Client: The target is the Lysozyme inhibitor LprI-like N-terminal domain-containing protein from Pantoea: MKKGIIVFLFFGVLQNYANAQDVCGKAVNDGEVFSCFNSAKQAAEKTLNEEYIAAKNRIAAEYSASPADLQSYTSTLTESQRGWLKYRDGQCNLESFMAEKGTVTYDTLKDKCVARVDLERVEQLKAIPYE

The starting minibinder is: DPEQPPTPSFQAALERFLRRTGVLDPSRYDFLVARDPDGRAVLNVKRGDRVLSSAPRHEVVLTVRAYAGTDSPGRRARSARRARELFADAIAH

Co-folded model of the target and the binder:
């Protein structure tokens, strides 16, 4: 006899990764728009730094018995992160270009971009180490 | 939720922006702030009772303020282009 028990045991935890954009979508005046994106950028920076440290700790746990592999993986991650920071700076300068540099509007457009790009990078870092 | 006009300061900045860029003739529309079902602030471009465009308010703020904050014709052209995207349905109507 056959029975079909289709149980999807995985539950996608509904993480509000676009929360910075959602929060700033409710802002109703200029000051709220500017301060909200700055706060979103600061929160994304904190999350990025925490995940970068967590990724290094996972690498250390995975390669604890192989010092050469530990050094090589960690060095490669450091080089990747440095290159990614250069990418982020250029990309977010491009996304802010309609505003004049040195204005609060330019800074706000850059904060909006950095908050987004940081959270995208956090997802990449969560996958480290790869098989 | 009920629609409300923008603050007088922002409405003046928006109307000046629209007149200078030619994106829309501000005398032909009403501009009202509302909330969408998710609670997000939007700027509605209306004629009579009809909403012709609905744009995220923060996008309109950033666009109008970017224009006002620069003398660069190239940067001003970019904020005008952004406004045409935000108000595309009103322009097409």
């Amino acid at each position: 006899m056959k029975k079909g028990i289709i149980v999807f045991l995985f539950f996608g935890v509904l993480q509000n990764y676009a929360n910075a954009q959602d929060v700033c979508g409710k802002a109703v005046n200029d000051g709220e728009v500017f301060s909200c994106f700055n706060s979103a950028k600061q929160a994304a920076e904190k999350t990025l730094n925490e995940e970068y440290i967590a990724a290094k700790n996972r690498i250390a746990a995975e390669y604890s018995a192989s010092p050469a592999d530990l050094q090589s993986y960690t060095s490669t991650l450091t080089e990747s992160q440095r290159g990614w920071l250069k990418y982020r700076d250029g990309q977010c300068n491009l996304e802010s270009f309609m505003a004049e540099k040195g204005t609060v509007t330019y800074d706000t457009l850059k904060d909006k971009c950095v908050a987004r790009v940081d959270l995208e990078r956090v997802e990449q870092l969560k996958a480290i180490p790869y098989e | 939720d009920p629609e409300q006009p923008p603050t007088p300061s922002f409405q003046a900045a928006l109307e000046r922006f629209l007149r200078r860029t030619g994106v829309l003739d501000p005398s032909r529309y009403d501009f009202l702030v509302a909330r969408d079902p998710d609670g997000r602030a939007v700027l509605n471009v209306k004629r009579g009772d009809r909403v012709l465009s609905s744009a995220p308010r923060h996008e309109v703020v950033l666009t109008v303020r970017a224009y006002a904050g620069t003398d660069s014709p190239g940067r001003r052209a970019r904020s005008a282009r952004r406004a045409r995207e935000l108000f595309a349905d009103a322009i097409a109507h």

Consultant: All structures and binding effects here come from computation rather than measurement.

Client: What does G39->K/L62->V/R75->Y do to the binder?

Consultant: Predicted affinity falls sharply, and no reliable complex emerges. In the parent sequence, L62 on helix 2 rests against target V33, T108 and L109, while R75 on helix 3 hydrogen-bonds to the backbone of target F97 and A99. Either replacement could remove an anchor. G39, on strand 2, only grazes the target.

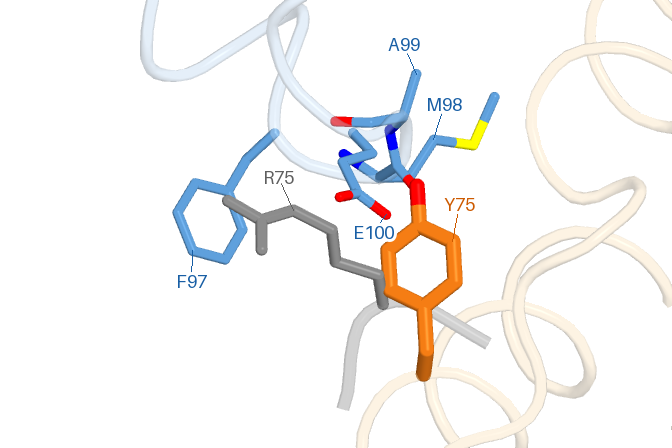
R75->Y overlaid on the parent's pose near F97, M98, A99 and E100, with the old side chain gray, the new orange and target residues blue. The close-ups each come from a single predicted structure, whose polar contacts are dashed; the text counts only contacts that most of the models share.

Client: And T70->E/R75->E?

Consultant: It comes out far behind in the prediction, with no dependable pose. The binder's loop residue T70 originally hydrogen-bonds to target E100, which R75 also touches. Two new acids there would plausibly repel that glutamate.

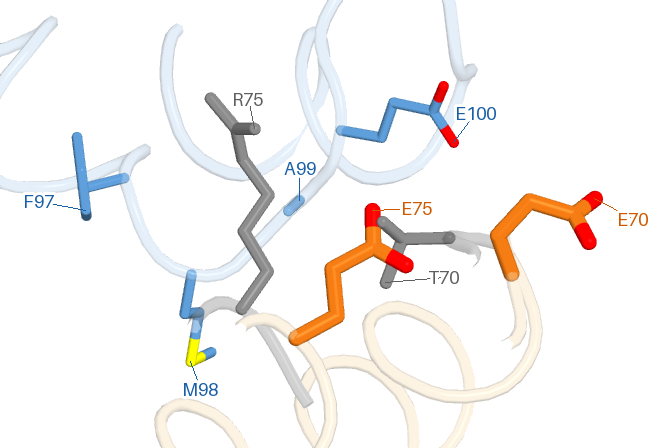
T70->E/R75->E near target F97, M98, A99 and E100.

Client: What about E59->Q/A66->Y, on helix 2?

Consultant: Predicted affinity drops steeply, leaving the binding mode unresolved. Glutamine lacks the charge for E59's salt bridge with target K112, and tyrosine may be too large where A66 meets target M98 and A99.

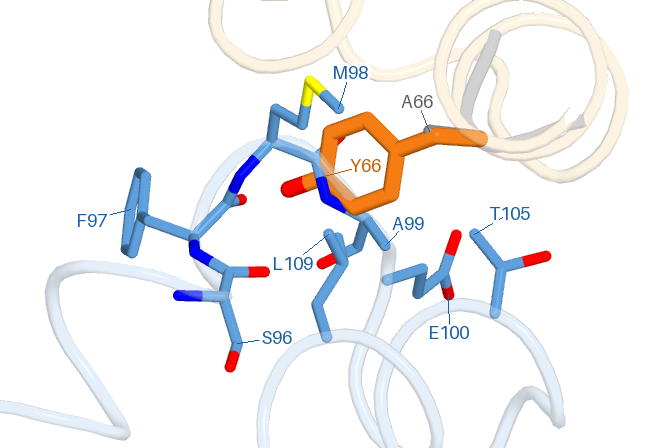
A66->Y overlaid on the parent's pose near target M98, A99, T105 and L109.

Client: How does F10->L/E59->K/T70->N fare?

Consultant: It lands far behind in the prediction, without a trustworthy complex. Lysine would put like charge near target K112, and asparagine may disturb the bond to target E100. F10, on helix 1, has little contact to lose.

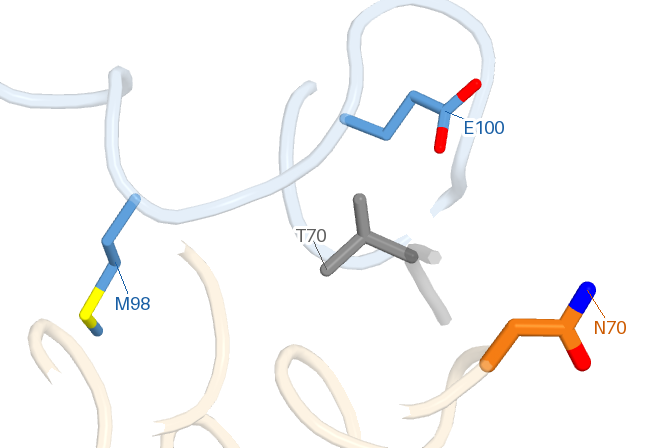
T70->N overlaid on the parent's pose near target M98 and E100.

Client: What happens with A41->L/L62->A?

Consultant: Predicted affinity falls heavily, and no convincing pose forms. A41, on strand 2, bonds backbone to backbone with target G25, an arrangement leucine might strain. Alanine at 62 would leave much of leucine's hydrophobic site empty.

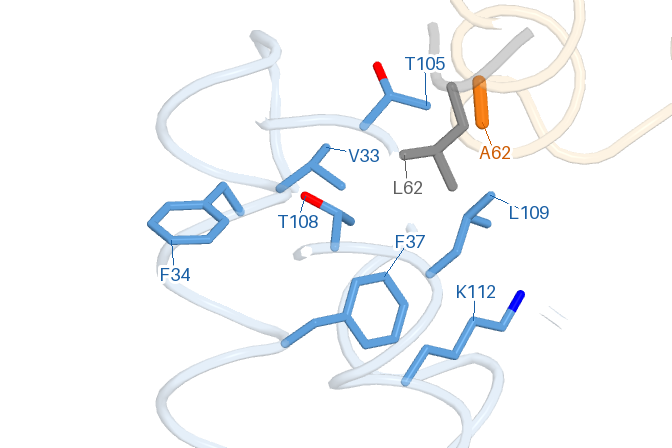
L62->A near target V33, F34, F37, T108 and L109.

Client: And the step T7->S/E59->D/R65->Y?

Consultant: Predicted affinity rises, making this the parent sequence. On helix 2, Y65 trades arginine's salt bridge with target D30 for a hydrogen bond, and its ring lies against D30 and F34. That mix of polar and aromatic contact may explain the gain, though the step doesn't isolate it. D59 keeps the bridge to target K112, and loop position 7 makes no lasting contact before or after.

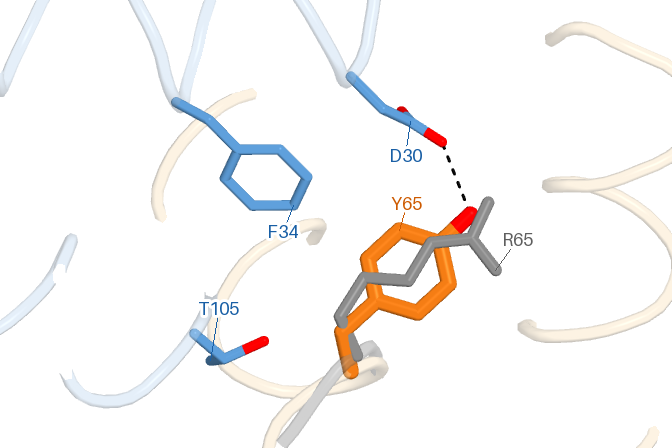
R65->Y near target D30, F34 and T105.

Client: What does R40->Q/R57->F do?

Consultant: It comes out ahead in the prediction and is carried forward. On strand 2, Q40 exchanges a salt bridge with target D22 for a bond to its backbone. On helix 2, F57 gives up a bridge to target D30, keeps contact with V28 and N29, and reaches V33. A ring probably suits those valines, although the two replacements can't be credited separately.

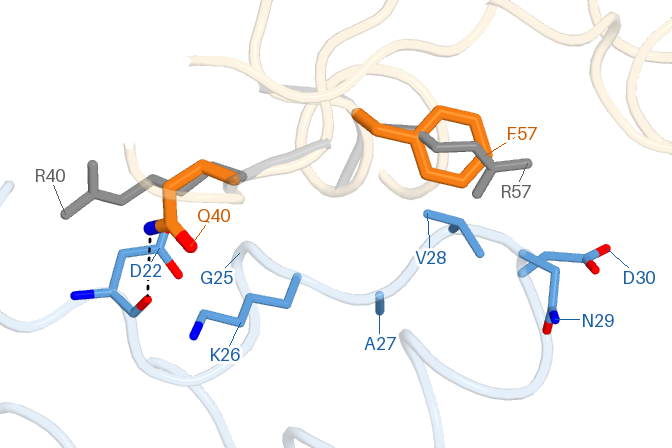
R40->Q/R57->F near target D22, G25, V28, N29 and D30.

Client: How about R35->A/V61->Q/R78->K?

Consultant: Predicted affinity falls. On strand 1, A35 loses arginine's hydrogen bond to the backbone of target K26. On helix 2, Q61 bonds to target D30 but brings a polar group against V33 and F34. K78, on helix 3, keeps target M98 and adds F97. The new contacts apparently don't repay the losses, which include Q40's bond to the target.

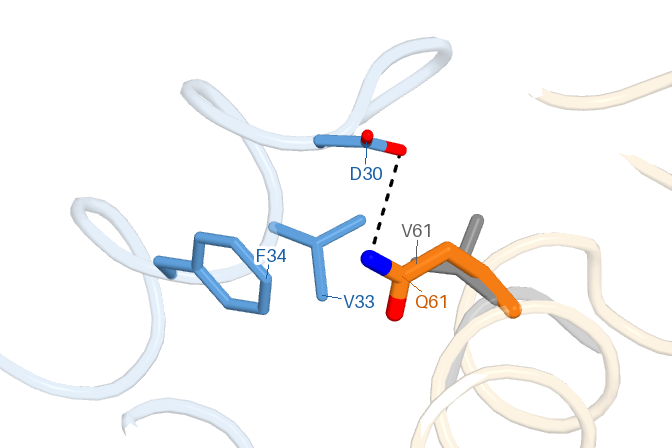
V61->Q near target D30, V33 and F34.

Client: And A66->P/R75->Q?

Consultant: This step finishes behind in the prediction. Q75 loses the bond to target F97's backbone and only brushes M98, while T70's bond to target E100 disappears. P66 adds contact with target T105, but proline may distort helix 2.

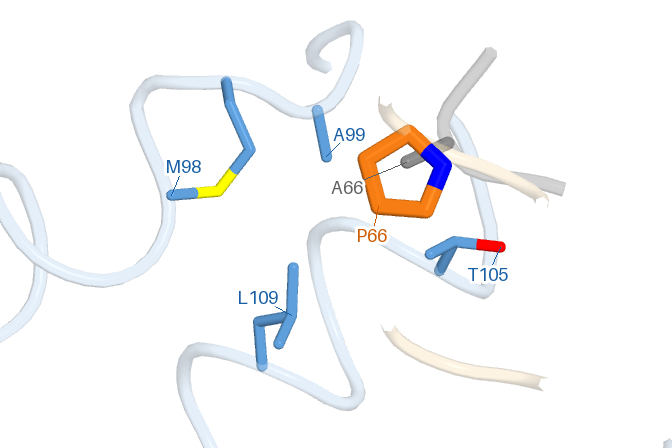
A66->P near target M98, A99, T105 and L109.

Client: What comes of D38->W/R78->F?

Consultant: Predicted affinity is essentially unchanged, so the parent sequence stays. Loop residue W38 skims target K26 as aspartate does, and F78 touches target M98 as arginine does. Neither ring finds a new partner.

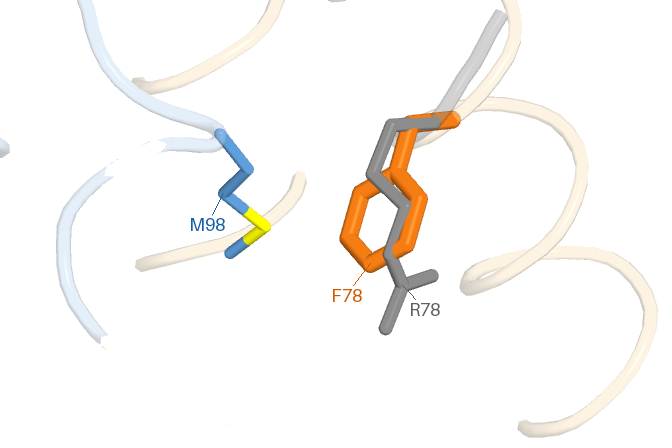
R78->F near target M98.

Client: What about A41->Y/A66->S?

Consultant: It comes out behind in the prediction. Y41 keeps the backbone bond to target G25 and adds contact with K26, but the binder's R35 loses its bond to K26 and the binder's V33 leaves target V28. The ring may crowd its neighbours. S66 keeps alanine's contacts with a more polar side chain.

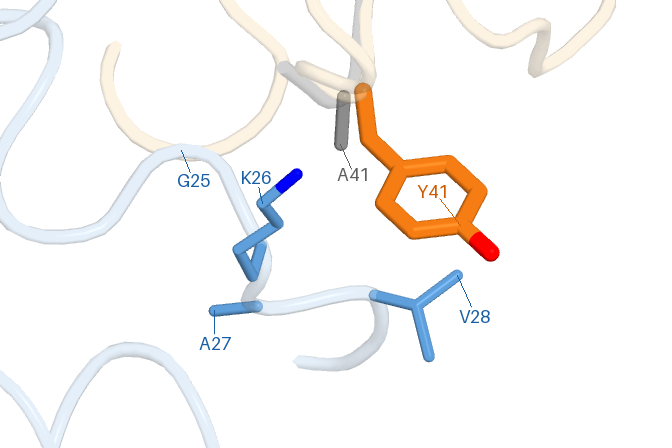
A41->Y near target G25, K26, A27 and V28.

Client: And L62->W/A66->T?

Consultant: Predicted affinity declines. W62 adds target F37 to leucine's contacts, but the binder's H58 loses F37, V61 loses target V33, and D59's salt bridge opens. T66 no longer touches target A99. Both side chains may be too bulky.

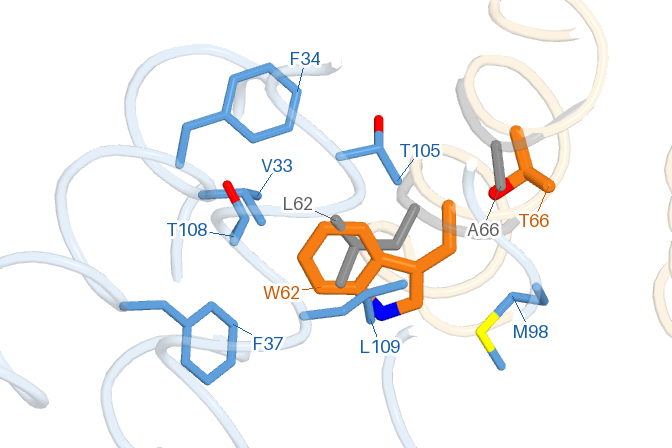
L62->W/A66->T near target V33, F34, F37, M98, T108 and L109.

Client: How does L62->W/R75->E do?

Consultant: Predicted affinity falls a long way. W62 spreads onto target F37 and M98, while E75 loses the bond to F97's backbone and sits close to target E100. Repulsion between those acids is a likely contributor, consistent with the earlier step containing E75.

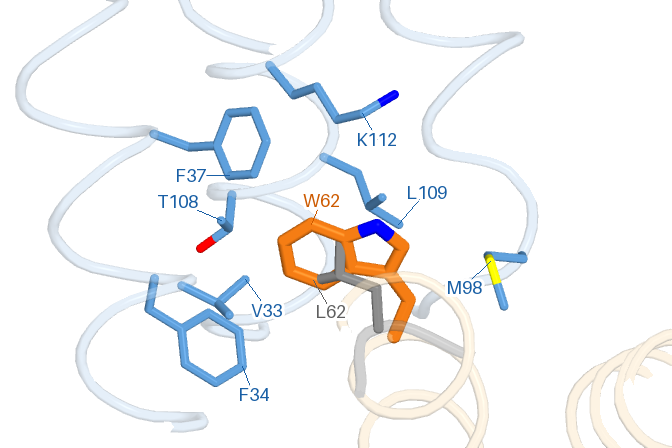
L62->W near target V33, F34, F37, M98, T108 and L109.

Client: What about D38->P/A41->R/S79->A?

Consultant: The prediction puts it far behind. Like tyrosine, R41 keeps the bond to target G25 and reaches K26, while the same contacts of binder V33 and R35 vanish. P38 drifts off target K26, and A79, on helix 3, still touches target M98. The contacts don't explain so large a drop.

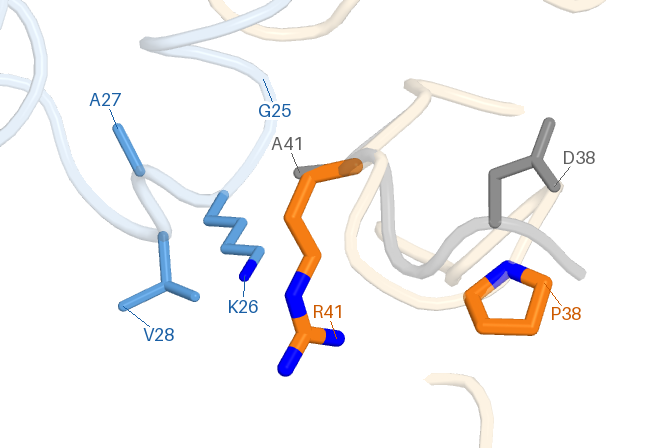
D38->P/A41->R near target G25, K26, A27 and V28.

Client: And L62->F/R75->K?

Consultant: It moves ahead in the prediction and becomes the parent sequence. F62 keeps target V33, T108 and L109, loses F34 and gains F37 and K112, perhaps filling the site without tryptophan's bulk. K75 preserves the positive charge and the bond to target F97's backbone, and now rests on A99 instead of F97 and M98. Either replacement could be responsible. D59's salt bridge goes here too, so it appears dispensable.

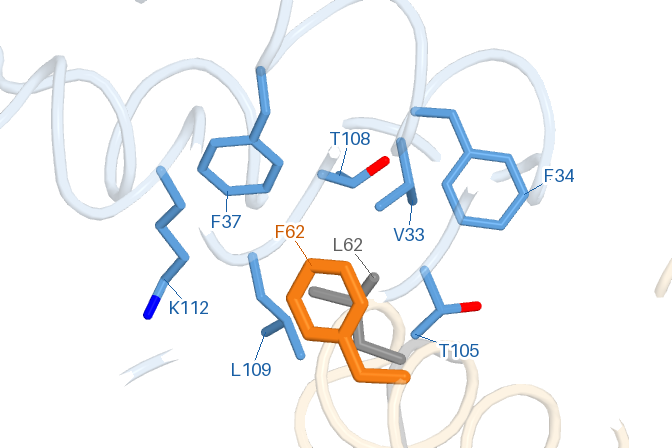
L62->F near target V33, F37, T108, L109 and K112.

Client: What does F10->G/R35->Y do?

Consultant: Predicted affinity goes down. G10 gives up most of phenylalanine's contact with target D30 and may loosen helix 1. Y35 still bonds to target K26's backbone and adds packing against K26 and V28, so its contacts suggest no obvious cost.

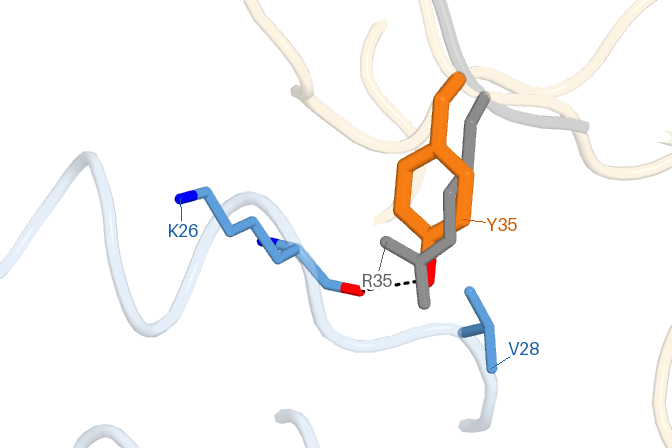
R35->Y near target K26 and V28.

Client: Which design is best overall?

Consultant: The one carrying T7->S/R40->Q/R57->F/E59->D/L62->F/R65->Y/R75->K, which has a confidently modelled interface and comes out far ahead of the start in the prediction: DPEQPPSPSFQAALERFLRRTGVLDPSRYDFLVARDPDGQAVLNVKRGDRVLSSAPFHDVVFTVYAYAGTDSPGKRARSARRARELFADAIAH

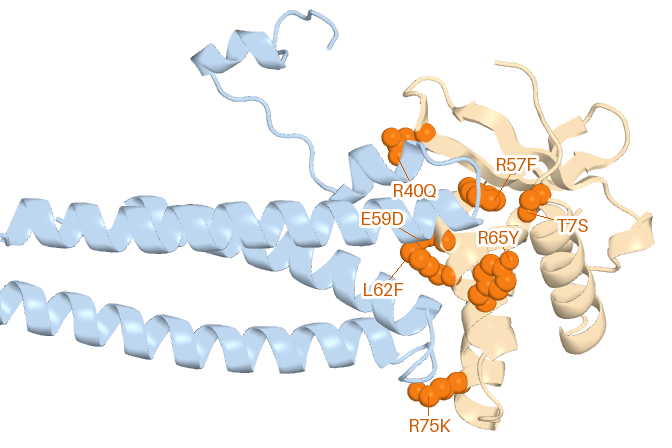
The final complex, with the target pale blue, the binder pale orange and side chains that differ from the start as orange spheres.

Client: What does this target want from a binder?

Consultant: The predictions favor aromatic side chains along helix 2: F57 against target V28 and V33, F62 among V33, F37, T108 and L109, and Y65 against F34, with a hydrogen bond to D30. Hydrophobic V61 and small A66 complete that face. Around it, they favor R35, Q40 and A41 bonding to the target backbone at K26, D22 and G25, T70 bonding to E100, and lysine or arginine at 75 reaching F97's backbone.

They disfavor acids near target E100, anything larger than alanine tried at binder positions 41 and 66, and either small residues or tryptophan at 62. Since every step combines replacements, each of these preferences is an inference.